# Mutating a nanobody against ParE

The target is the plasmid stabilization system protein ParE from Flavobacteriaceae.

Target sequence: MEEVIWTEIAVNDIKIIWQFYAEKDLVVANKIVDKIYLTGKNIKYPQQYQIDETLGLPFRRMIVMHFKLIYIEFENKILITNVFDTRQDPSKLKL

Starting nanobody, numbered sequentially along the chain: QVQLQESGGGLVQAGGSLRLSCAASGNTSDILYMGWYRQAPGKERELVAGILDTGITLYADSVKGRFTISRDNAKNTVYLQMNSLKPEDTAVYYCAVVIIRYGRFRTLYKYWGQGTQVTVSS

The two are predicted to dock like this:
């Protein structure tokens, strides 16, 4: 059974995303957060085994809308460590 | 910004042990992950073991039960205890860290050490 776990960092990332969009449109903010959580909840190895090209193993990534979920597979579990908005500064991710 | 200092490599006979250390210095706040990788001649670099800020550890199948990763958060140092070494463990071992920077945008940075040679003879 694959369990999906969200770190405190990942949850805080989602809260920051929600706050940014909620100032403009609460309905949009809620839809974005719901989509992010649903996408992360449904990560299934091996269908979601894309290695993050910047961080490399053990980090993998999932794209949802213009957001990137960073996750690790361990002990048949999925740990989502970060969520970030690729439009704000994707060029700042360094090796 | 961040420097990694690896130590502990060397020559050892099969069945022996080595302990690798990697100390991170410089701007080291908010380390998310520290890990060990290795690369044998003619092969791709592979993950050996990793440890997250949460304490969760990861191991390649080929080293489970023989290698143990640990970290000392106060020293920003990661260790790899390598027991029951085999000739196939011969490689250059690299330390890496992933750090979170908080600014206008949250950013992840990865830094690599220069590598330390481990040679296991029969």
């Amino acid at each position: 059974m694959e369990e999906v776990i969200w770190t405190e960092i990942a949850v805080n990332d989602i809260k920051i995303i929600w706050q940014f969009y909620a100032e403009k449109d609460l309905v949009v903010a809620n839809k974005i957060v719901d989509k992010i959580y649903l996408t992360g909840k449904n990560i299934k190895y091996p269908q979601q085994y894309q290695i993050d090209e910047t961080l490399g193993l053990p980090f993998r990534r999932m794209i949802v809308m213009h957001f990137k979920l960073i996750y690790i597979e361990f002990e048949n579990k999925i740990l989502i460590t970060n969520v970030f908005d690729t439009r704000q500064d994707p060029s700042k991710l360094k090796l | 910004q961040v420097q990694l200092q690896e130590s502990g490599g060397g020559l050892v006979q099969a069945g022996g042990s080595l302990r690798l250390s990697c100390a991170a210095s410089g701007n080291t706040s908010d380390i998310l992950y520290m890990g060990w990788y290795r690369q044998a001649p003619g092969k791709e670099r592979e993950l050996v073991a990793g440890i997250l800020d949460t304490g969760i550890t990861l191991y390649a199948d080929s080293v489970k039960g023989r290698f143990t990763i640990s970290r000392d958060n106060a020293k920003n140092t990661v260790y790899l205890q390598m027991n029951s070494l085999k000739p196939e463990d011969t490689a250059v071992y690299y330390c890496a860290v992933v750090i979170i920077r908080y600014g206008r945008f949250r950013t992840l940075y990865k830094y690599w050490g220069q590598g330390t040679q481990v040679t296991v003879s029969s």

Every structure and every change in binding here comes from computation, not measurement.

## Mutant 1

If the starting nanobody acquires Arg106→Asn and Lys110→Thr, which way does predicted binding move? Sharply downward.

In the binder's CDR3, Arg106 forms a salt bridge with the target's Asp13, while Lys110 lies against the target's Leu55 and hydrogen-bonds to its backbone. Both replacements are shorter and uncharged, so they may fall short of these partners. The mutant has no reliable pose and is dropped.

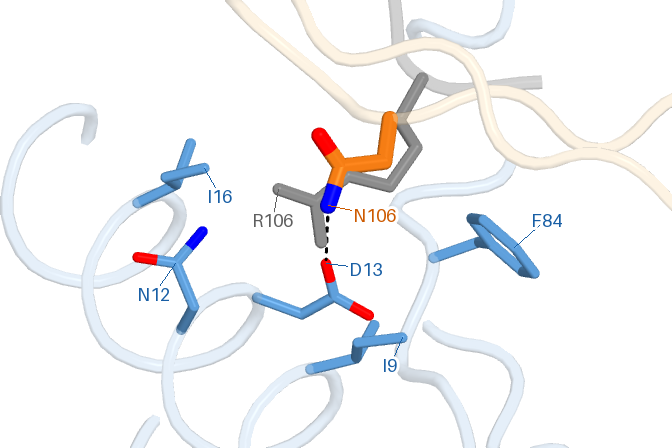
Arg106→Asn near the target's Asp13, with the old side chain gray, the new one orange and target residues blue. Here and below, any dashes link polar atoms that lie close in one sampled model; a bond that most other predictions lack is treated as absent in the text.

## Mutant 2

Would the binder do better or worse after Val98→Tyr, Phe105→Leu and Tyr109→Met? Much worse, the prediction says.

Before mutation, these CDR3 residues touch the target at Leu55 and Phe59, at Gln88, and at Lys94, respectively. Tyrosine may be too bulky for the valine's place, but with three changes and no trustworthy pose, the cause stays open.

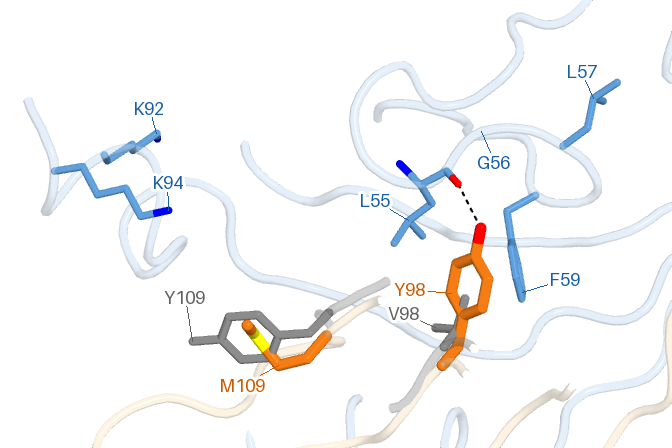
Val98→Tyr and Tyr109→Met, with the target's Leu55, Phe59 and Lys94.

## Mutant 3

Where does a mutant with Leu32→Gln, Ile56→Val and Thr107→Ser stand relative to the running best? Ahead in predicted binding, so all three mutations are carried forward.

In CDR1, position 32 trades packing on the target's Phe59 for a hydrogen bond to Asn82, a natural partner for an amide. In CDR2, Val56 keeps the target's Phe74 but gives up Leu79. Position 107 has no lasting contact either way. The binder's Leu52 and Leu108 also pick up the target's Phe59 and Phe84, respectively, so the benefit may be shared.

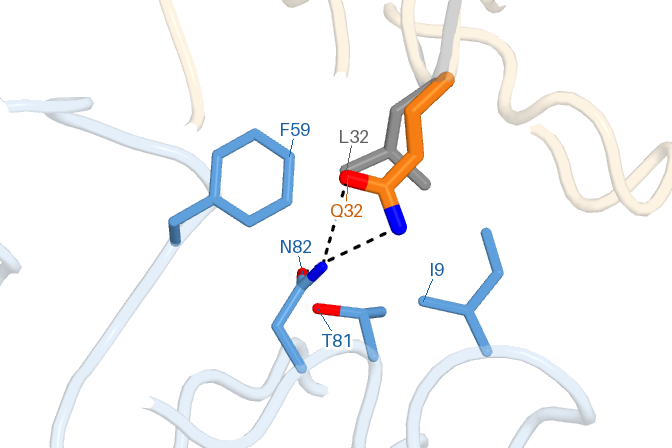
Leu32→Gln, with the target's Phe59 and Asn82.

## Mutant 4

Is a mutant with Tyr33→Pro, Phe105→Asn and Tyr109→Val predicted to improve on the running best? No, it is a long step backward.

The binder's Tyr33, in CDR1, rests on Pro58 and Phe59 in a target loop. Proline lacks that broad ring and constrains the backbone. The aromatic rings at binder positions 105 and 109 disappear too, and no dependable pose emerges to tell these losses apart.

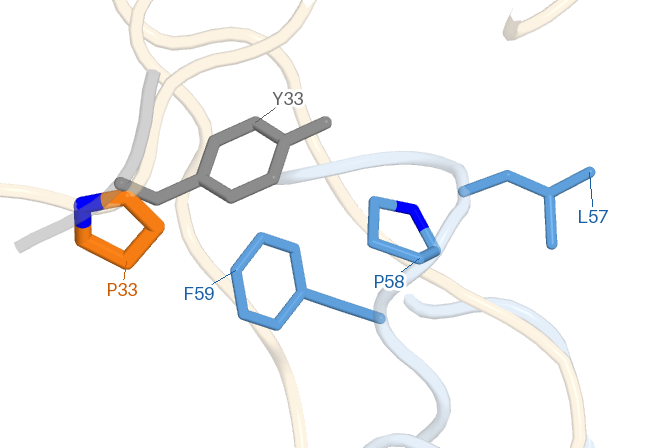
Tyr33→Pro laid onto the earlier design's pose, beside the target's Pro58 and Phe59.

## Mutant 5

With Tyr33→Met, Leu52→Ile and Lys110→Met, is the binder expected to hold the target more tightly? No, far less tightly.

The replacements are all hydrophobic, but shape matters as well. Methionine has no flat face for the target's Pro58 and Phe59, and isoleucine branches differently from the leucine touching its Phe59 and Ile72. Met110 also lacks lysine's hydrogen-bonding amine. Any of these could matter, since the pose is unresolved.

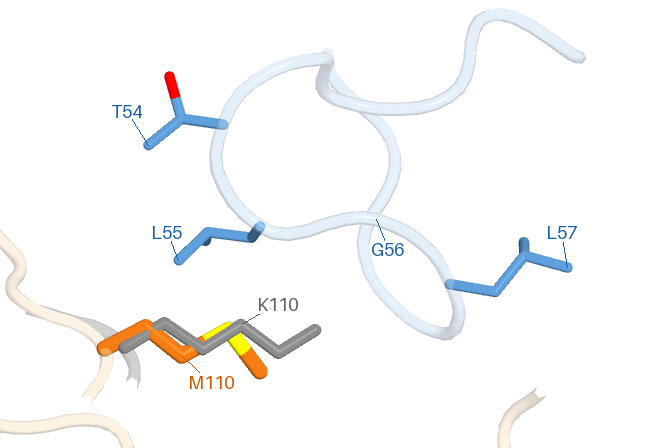
Lys110→Met beside the target's loop from Thr54 to Leu57.

## Mutant 6

Does a mutant with Arg106→Leu and Tyr109→Phe bind less well than the running best? Yes, much less well by prediction.

The binder's Arg106 engages a target helix, hydrogen-bonding to the Ile9 backbone, touching Asn12 and pairing with Asp13. Leucine can make neither polar interaction, whereas the binder's Tyr109 only grazes the target's Leu93. Position 106 is the likelier suspect, though there is no credible pose to check.

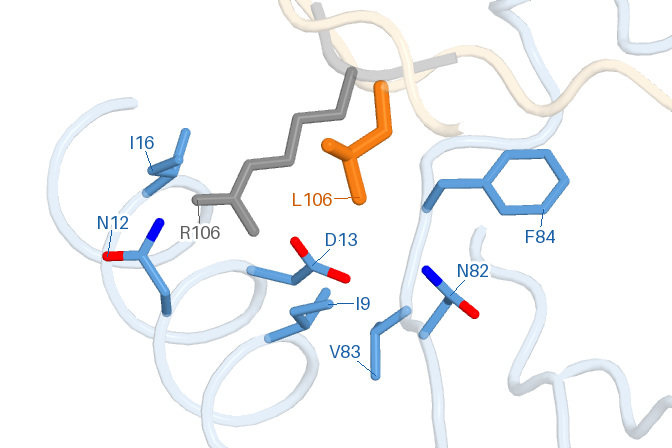
Arg106→Leu, with the target's Ile9, Asn12 and Asp13.

## Mutant 7

Suppose the running best acquires Gln32→Tyr, Thr54→Tyr and Lys110→Leu: where does binding go? Downward, most likely.

The mutant gives up the side chains that hydrogen-bond to the target's Asn82 and Leu55. It also puts a large ring in CDR2, where threonine only skims the target's Thr7 and Leu79. Lost bonds or crowding could be responsible, but the pose is too uncertain to say.

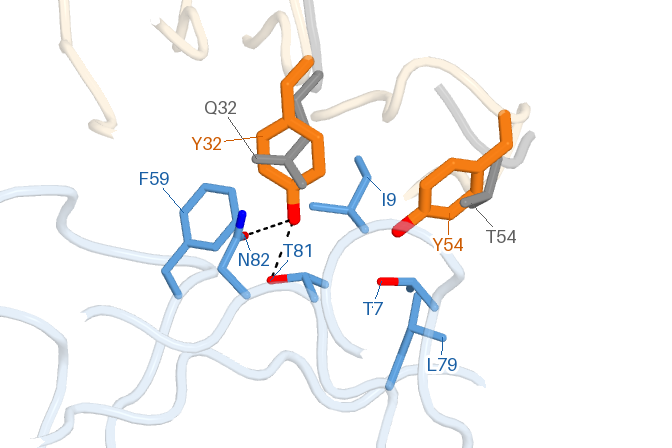
Gln32→Tyr and Thr54→Tyr, with the target's Thr7, Leu79 and Asn82.

## Mutant 8

Is binding better or worse after Tyr33→Met, Ile100→Phe and Lys110→Gly? Far worse, as modelled, with no convincing pose.

Glycine leaves no side chain to lie against the target's Leu55, and methionine again replaces the ring on its Pro58 and Phe59. In that company, we cannot judge phenylalanine at CDR3 position 100, where isoleucine touches the target's Ile9.

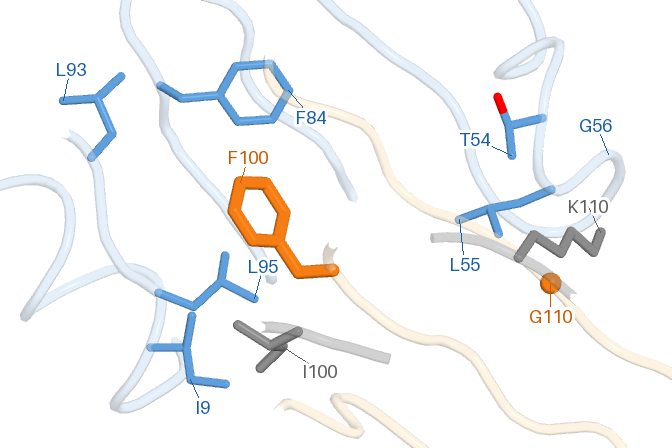
Lys110→Gly and Ile100→Phe, with the target's Leu55 and Ile9.

## Mutant 9

How does a mutant with Leu52→Gln, Asp53→Leu and Tyr109→Asp compare with the running best? About level in predicted binding, so it is not kept.

Position 52 leaves the target's Phe59 and Ile72 for Leu79, while the binder's Val98 gains contact with Phe59, perhaps compensating. Position 53 only brushes the target's Ile9 either way, and Asp109 loses a marginal contact. These binder positions appear to have some latitude.

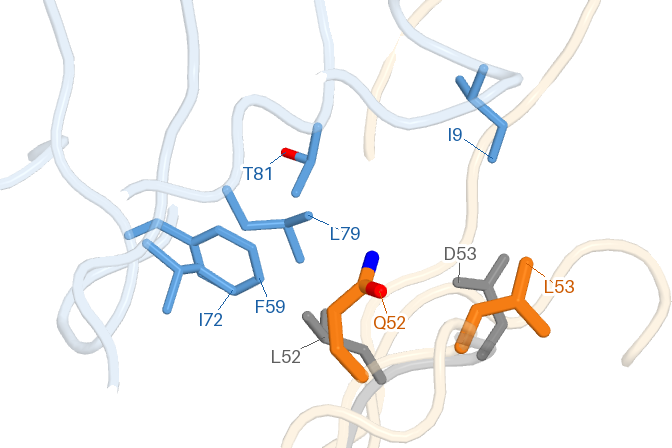
Leu52→Gln and Asp53→Leu, with the target's Ile9, Phe59, Ile72 and Leu79.

## Mutant 10

Do Leu52→Ala and Phe105→Ser make a predicted improvement? No, a step backward.

Ala52 loses the target's Phe59 and Ile72 and scarcely reaches Leu79. Ser105 loses the target's Gln88 and only grazes Asp89 and Ser91. The binder's Leu58 also slips off the target's Ile72. New contacts form elsewhere, but they seem not to repay the shrinking of two side chains.

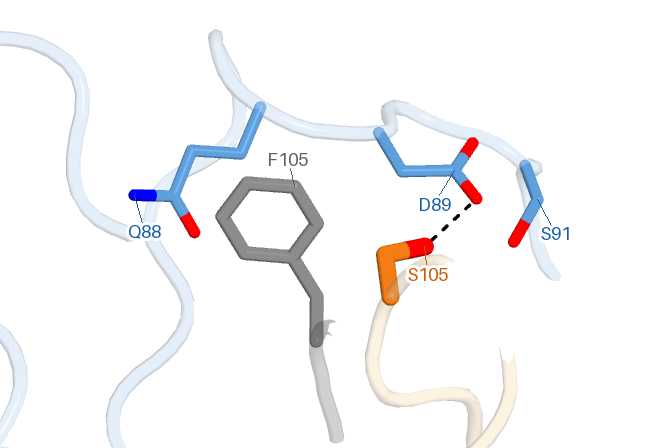
Phe105→Ser, with the target's Gln88, Asp89 and Ser91.

## Mutant 11

Does a mutant with Arg106→Pro, Leu108→Gln and Tyr109→Phe bind more tightly? No, it is predicted to bind about as tightly, and the running best stays.

Pro106 gives up the salt bridge and settles on the target's Phe84. Gln108 keeps the target's Leu55 and Phe84 and hydrogen-bonds to Asn82, while Phe109 makes no steady contact. So the salt bridge is dispensable here, and its loss is an incomplete explanation for mutants 1 and 6.

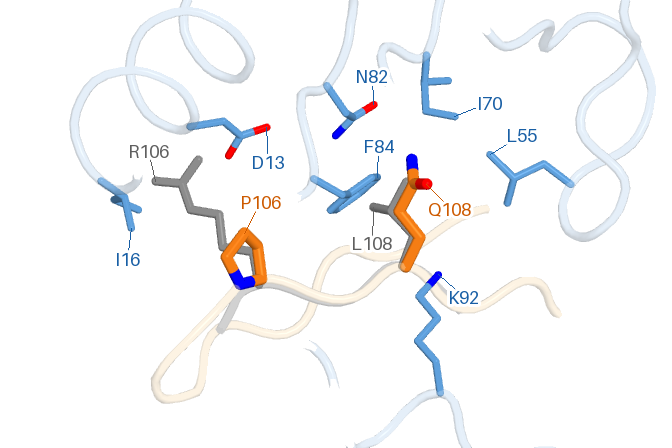
Leu108→Gln and Arg106→Pro, with the target's Asp13, Leu55, Asn82 and Phe84.

## Mutant 12

Is binding weaker with Ser29→Asp, Tyr33→Trp and Ile100→Tyr? No, it is predicted to be stronger, and this becomes the running best.

Trp33 offers the target's Pro58 and Phe59 a larger aromatic face. Tyr100 keeps the target's Ile9, adds Phe84 and hydrogen-bonds to Asp13, suiting a patch that is both greasy and charged. Position 29, in CDR1, has no regular contact before or after. Either new ring could account for the gain.

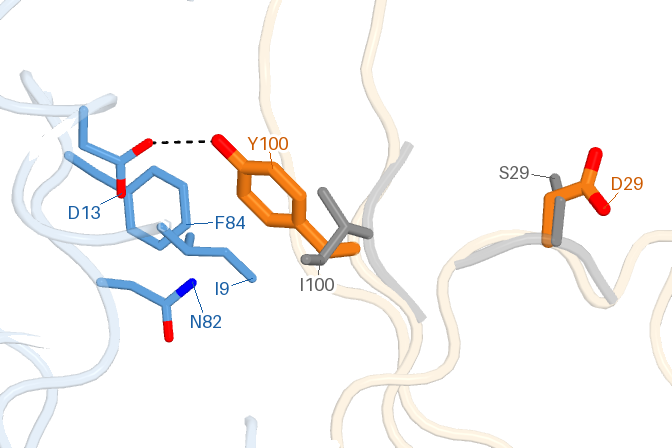
Ile100→Tyr and Ser29→Asp, with the target's Ile9, Asp13 and Phe84.

## Mutant 13

If we introduce Tyr100→Asn and Phe105→Arg, which way does predicted binding move? Hardly at all, so neither is kept.

Asn100 loses the bond to the target's Asp13 and barely reaches Ile9 and Asn82. Arg105 keeps the target's Gln88 and adds Pro90. A gain may offset a loss, or Tyr100 may matter less than its contacts suggest.

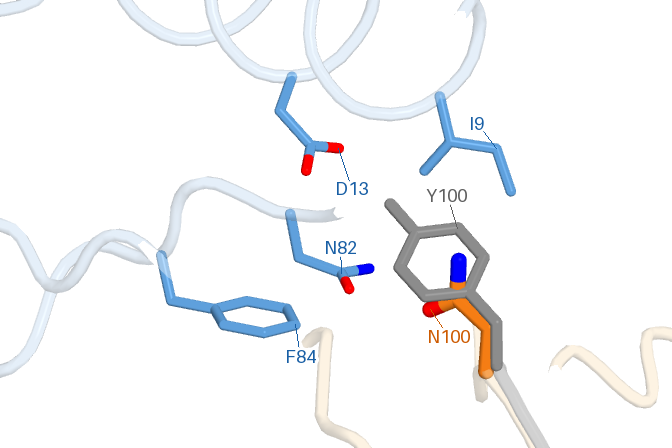
Tyr100→Asn, with the target's Ile9, Asp13, Asn82 and Phe84.

## Mutant 14

Would the binder fare better or worse after Gln32→Leu and Leu58→Asn? Worse, according to the prediction.

Restoring Leu32 removes the hydrogen bond to the target's Asn82 and leaves only glancing contacts. In CDR2, Leu58 sits against the target's Pro58, Ile72 and Phe74, whereas asparagine trades that hydrophobic patch for a hydrogen bond to the Glu73 backbone. Each side chain appears less suited to its surroundings.

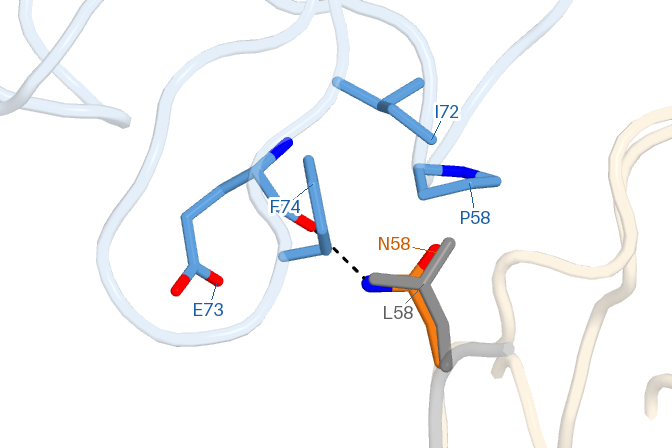
Leu58→Asn, with the target's Pro58, Ile72, Glu73 and Phe74.

## Mutant 15

Where do Tyr102→His and Ser107→Tyr leave the binder relative to the running best? Roughly level in computed binding, so both are set aside.

Within CDR3, His102 loses tyrosine's hydrogen bond to the target's Asn12. Tyr107 reaches the target's Asp89 and Pro90, where serine only grazed Phe84. The changes may cancel, or both may be minor.

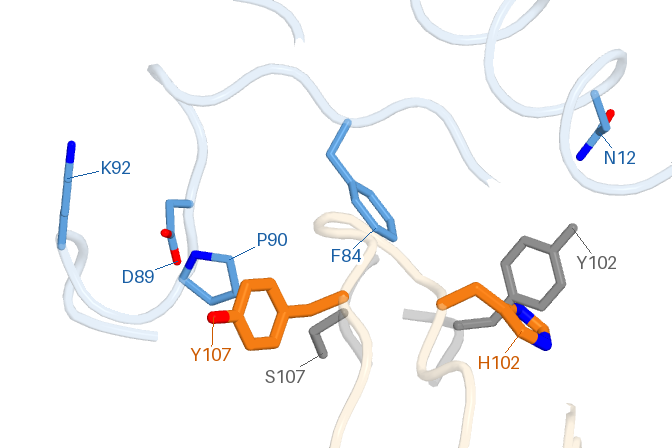
Ser107→Tyr and Tyr102→His, with the target's Asn12, Asp89 and Pro90.

## Mutant 16

Is a mutant with Ser107→Ala and Lys110→His predicted to be an improvement? No, it loses ground.

Ala107, like serine, makes only faint contact. His110 still lies against the target's Leu55 but no longer hydrogen-bonds to its backbone. That bond is the likeliest loss: every mutant replacing Lys110 so far has fallen behind, though always alongside other mutations.

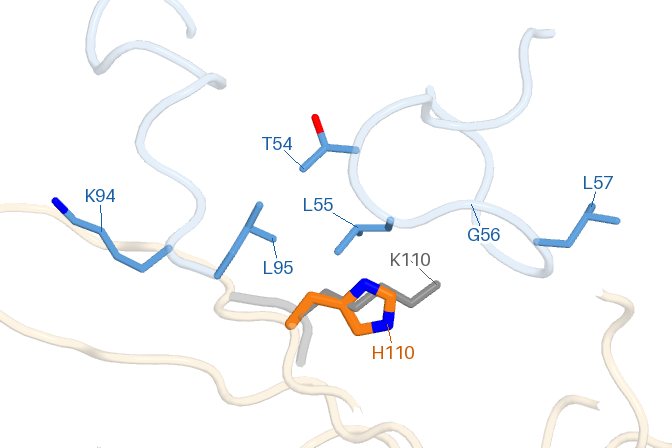
Lys110→His beside the target's Leu55 and its neighbors.

## Mutant 17

With Phe105→Tyr and Tyr109→Asp, does the binder grip more tightly? Yes, the prediction is tighter, and both mutations are carried forward.

Position 105 shifts from the target's Gln88 to Pro90, and the binder's Arg106 gains contact with the target's Phe84. Position 109 has no steady partner as either residue. Tyrosine's hydroxyl may suit this polar target loop, but the contacts do not clearly explain the gain.

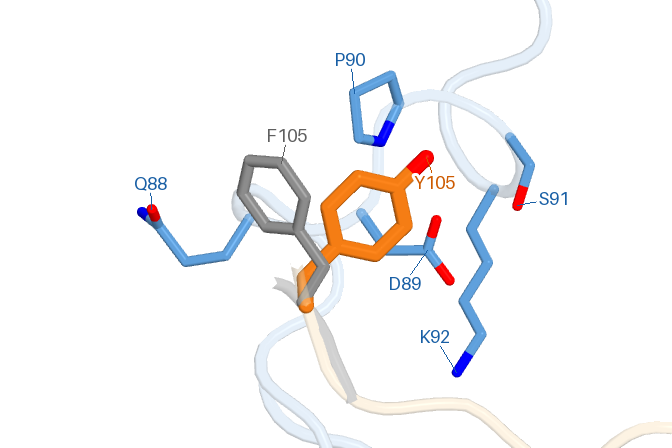
Phe105→Tyr beside the target's loop from Gln88 to Lys92.

## Mutant 18

Does a mutant with Val98→Ile and Tyr102→Arg bind less well? No, it is expected to bind better, and it takes over as the running best.

Here Val98 touches only the target's Leu55, while isoleucine, one carbon larger, also reaches Phe59. Tyr102 has no steady contact in this background, and arginine merely brushes the target's Asn12. Fuller hydrophobic packing is a plausible cause, although the arginine's charge may contribute.

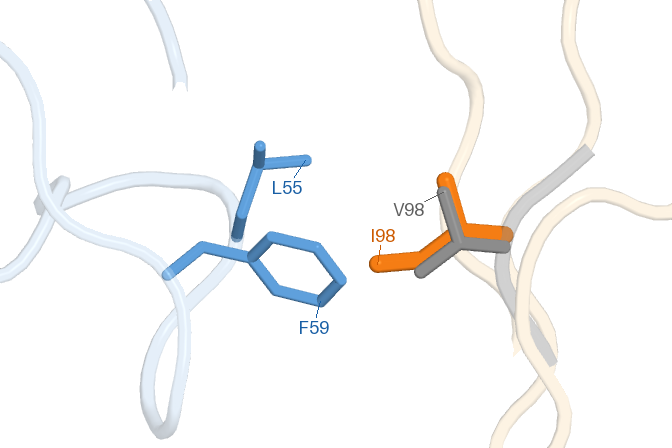
Val98→Ile, with the target's Leu55 and Phe59.

## Mutant 19

If the running best acquires Gln32→Met, Asp53→Arg and Ile98→Val, where does predicted binding go? Steeply downward.

Met32 touches the target's Phe59 but loses Ile9 and the hydrogen bond to Asn82. The binder's Val98 and Leu52 both lose Phe59, while position 53 still only skims the target's Ile9. The missing bond and thinner packing probably both count, and the charge reversal may too.

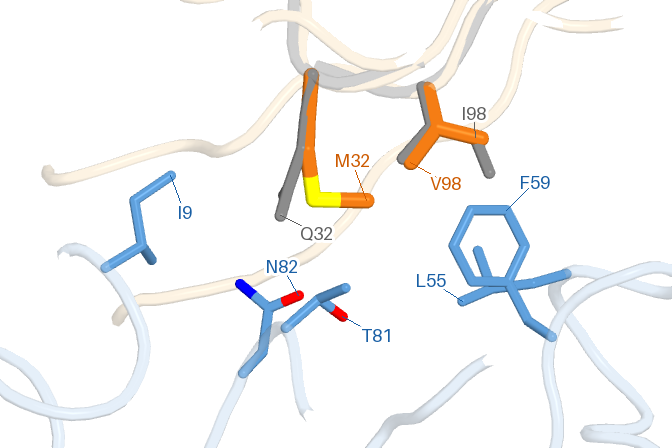
Gln32→Met and Ile98→Val, with the target's Leu55, Phe59 and Asn82.

## The best design

Mutant 18 is the best overall, combining its own mutations with those of mutants 3, 12 and 17. It has a confidently modelled interface and is predicted to bind far better than the start.

Final sequence: QVQLQESGGGLVQAGGSLRLSCAASGNTDDIQWMGWYRQAPGKERELVAGILDTGVTLYADSVKGRFTISRDNAKNTVYLQMNSLKPEDTAVYYCAVIIYRRGRYRSLDKYWGQGTQVTVSS

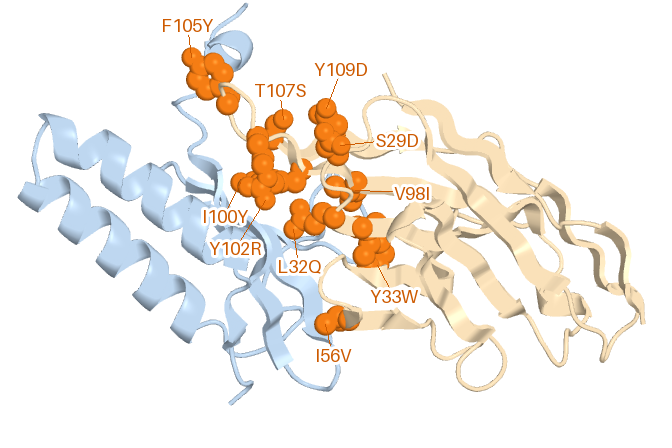
The whole final complex, with the target pale blue, the binder pale orange and side chains that differ from the start as orange spheres.

## What does this target want from a binder?

The predictions favor hydrophobic cover for the target's loop from Leu55 to Phe59. The binder supplies an aromatic ring at 33 and aliphatic side chains in Leu47, Leu52, Ile98 and Leu108. Its Val56 and Leu58 extend that cover to the target strand carrying Ile72 and Phe74.

They also favor well-placed hydrogen bonds. The binder's Lys110 and framework Tyr37 bond to the target backbone at Leu55 and Leu57, respectively, and its Gln32 bonds to Asn82. The binder's Tyr100 reaches the target's Asp13, and its Tyr105 bonds to the Gln88 backbone in the final model, although both positions tolerate alternatives in mutant 13. The binder's Arg106 ends up against the target's Ile16 and Phe84, without its original salt bridge.

The predictions discourage replacing the binder's Lys110 or Gln32, removing the ring at 33, making 58 polar, putting a bulky ring at 98, or shrinking 52 and 105 together. Because every mutant combines mutations, each of these preferences remains an inference.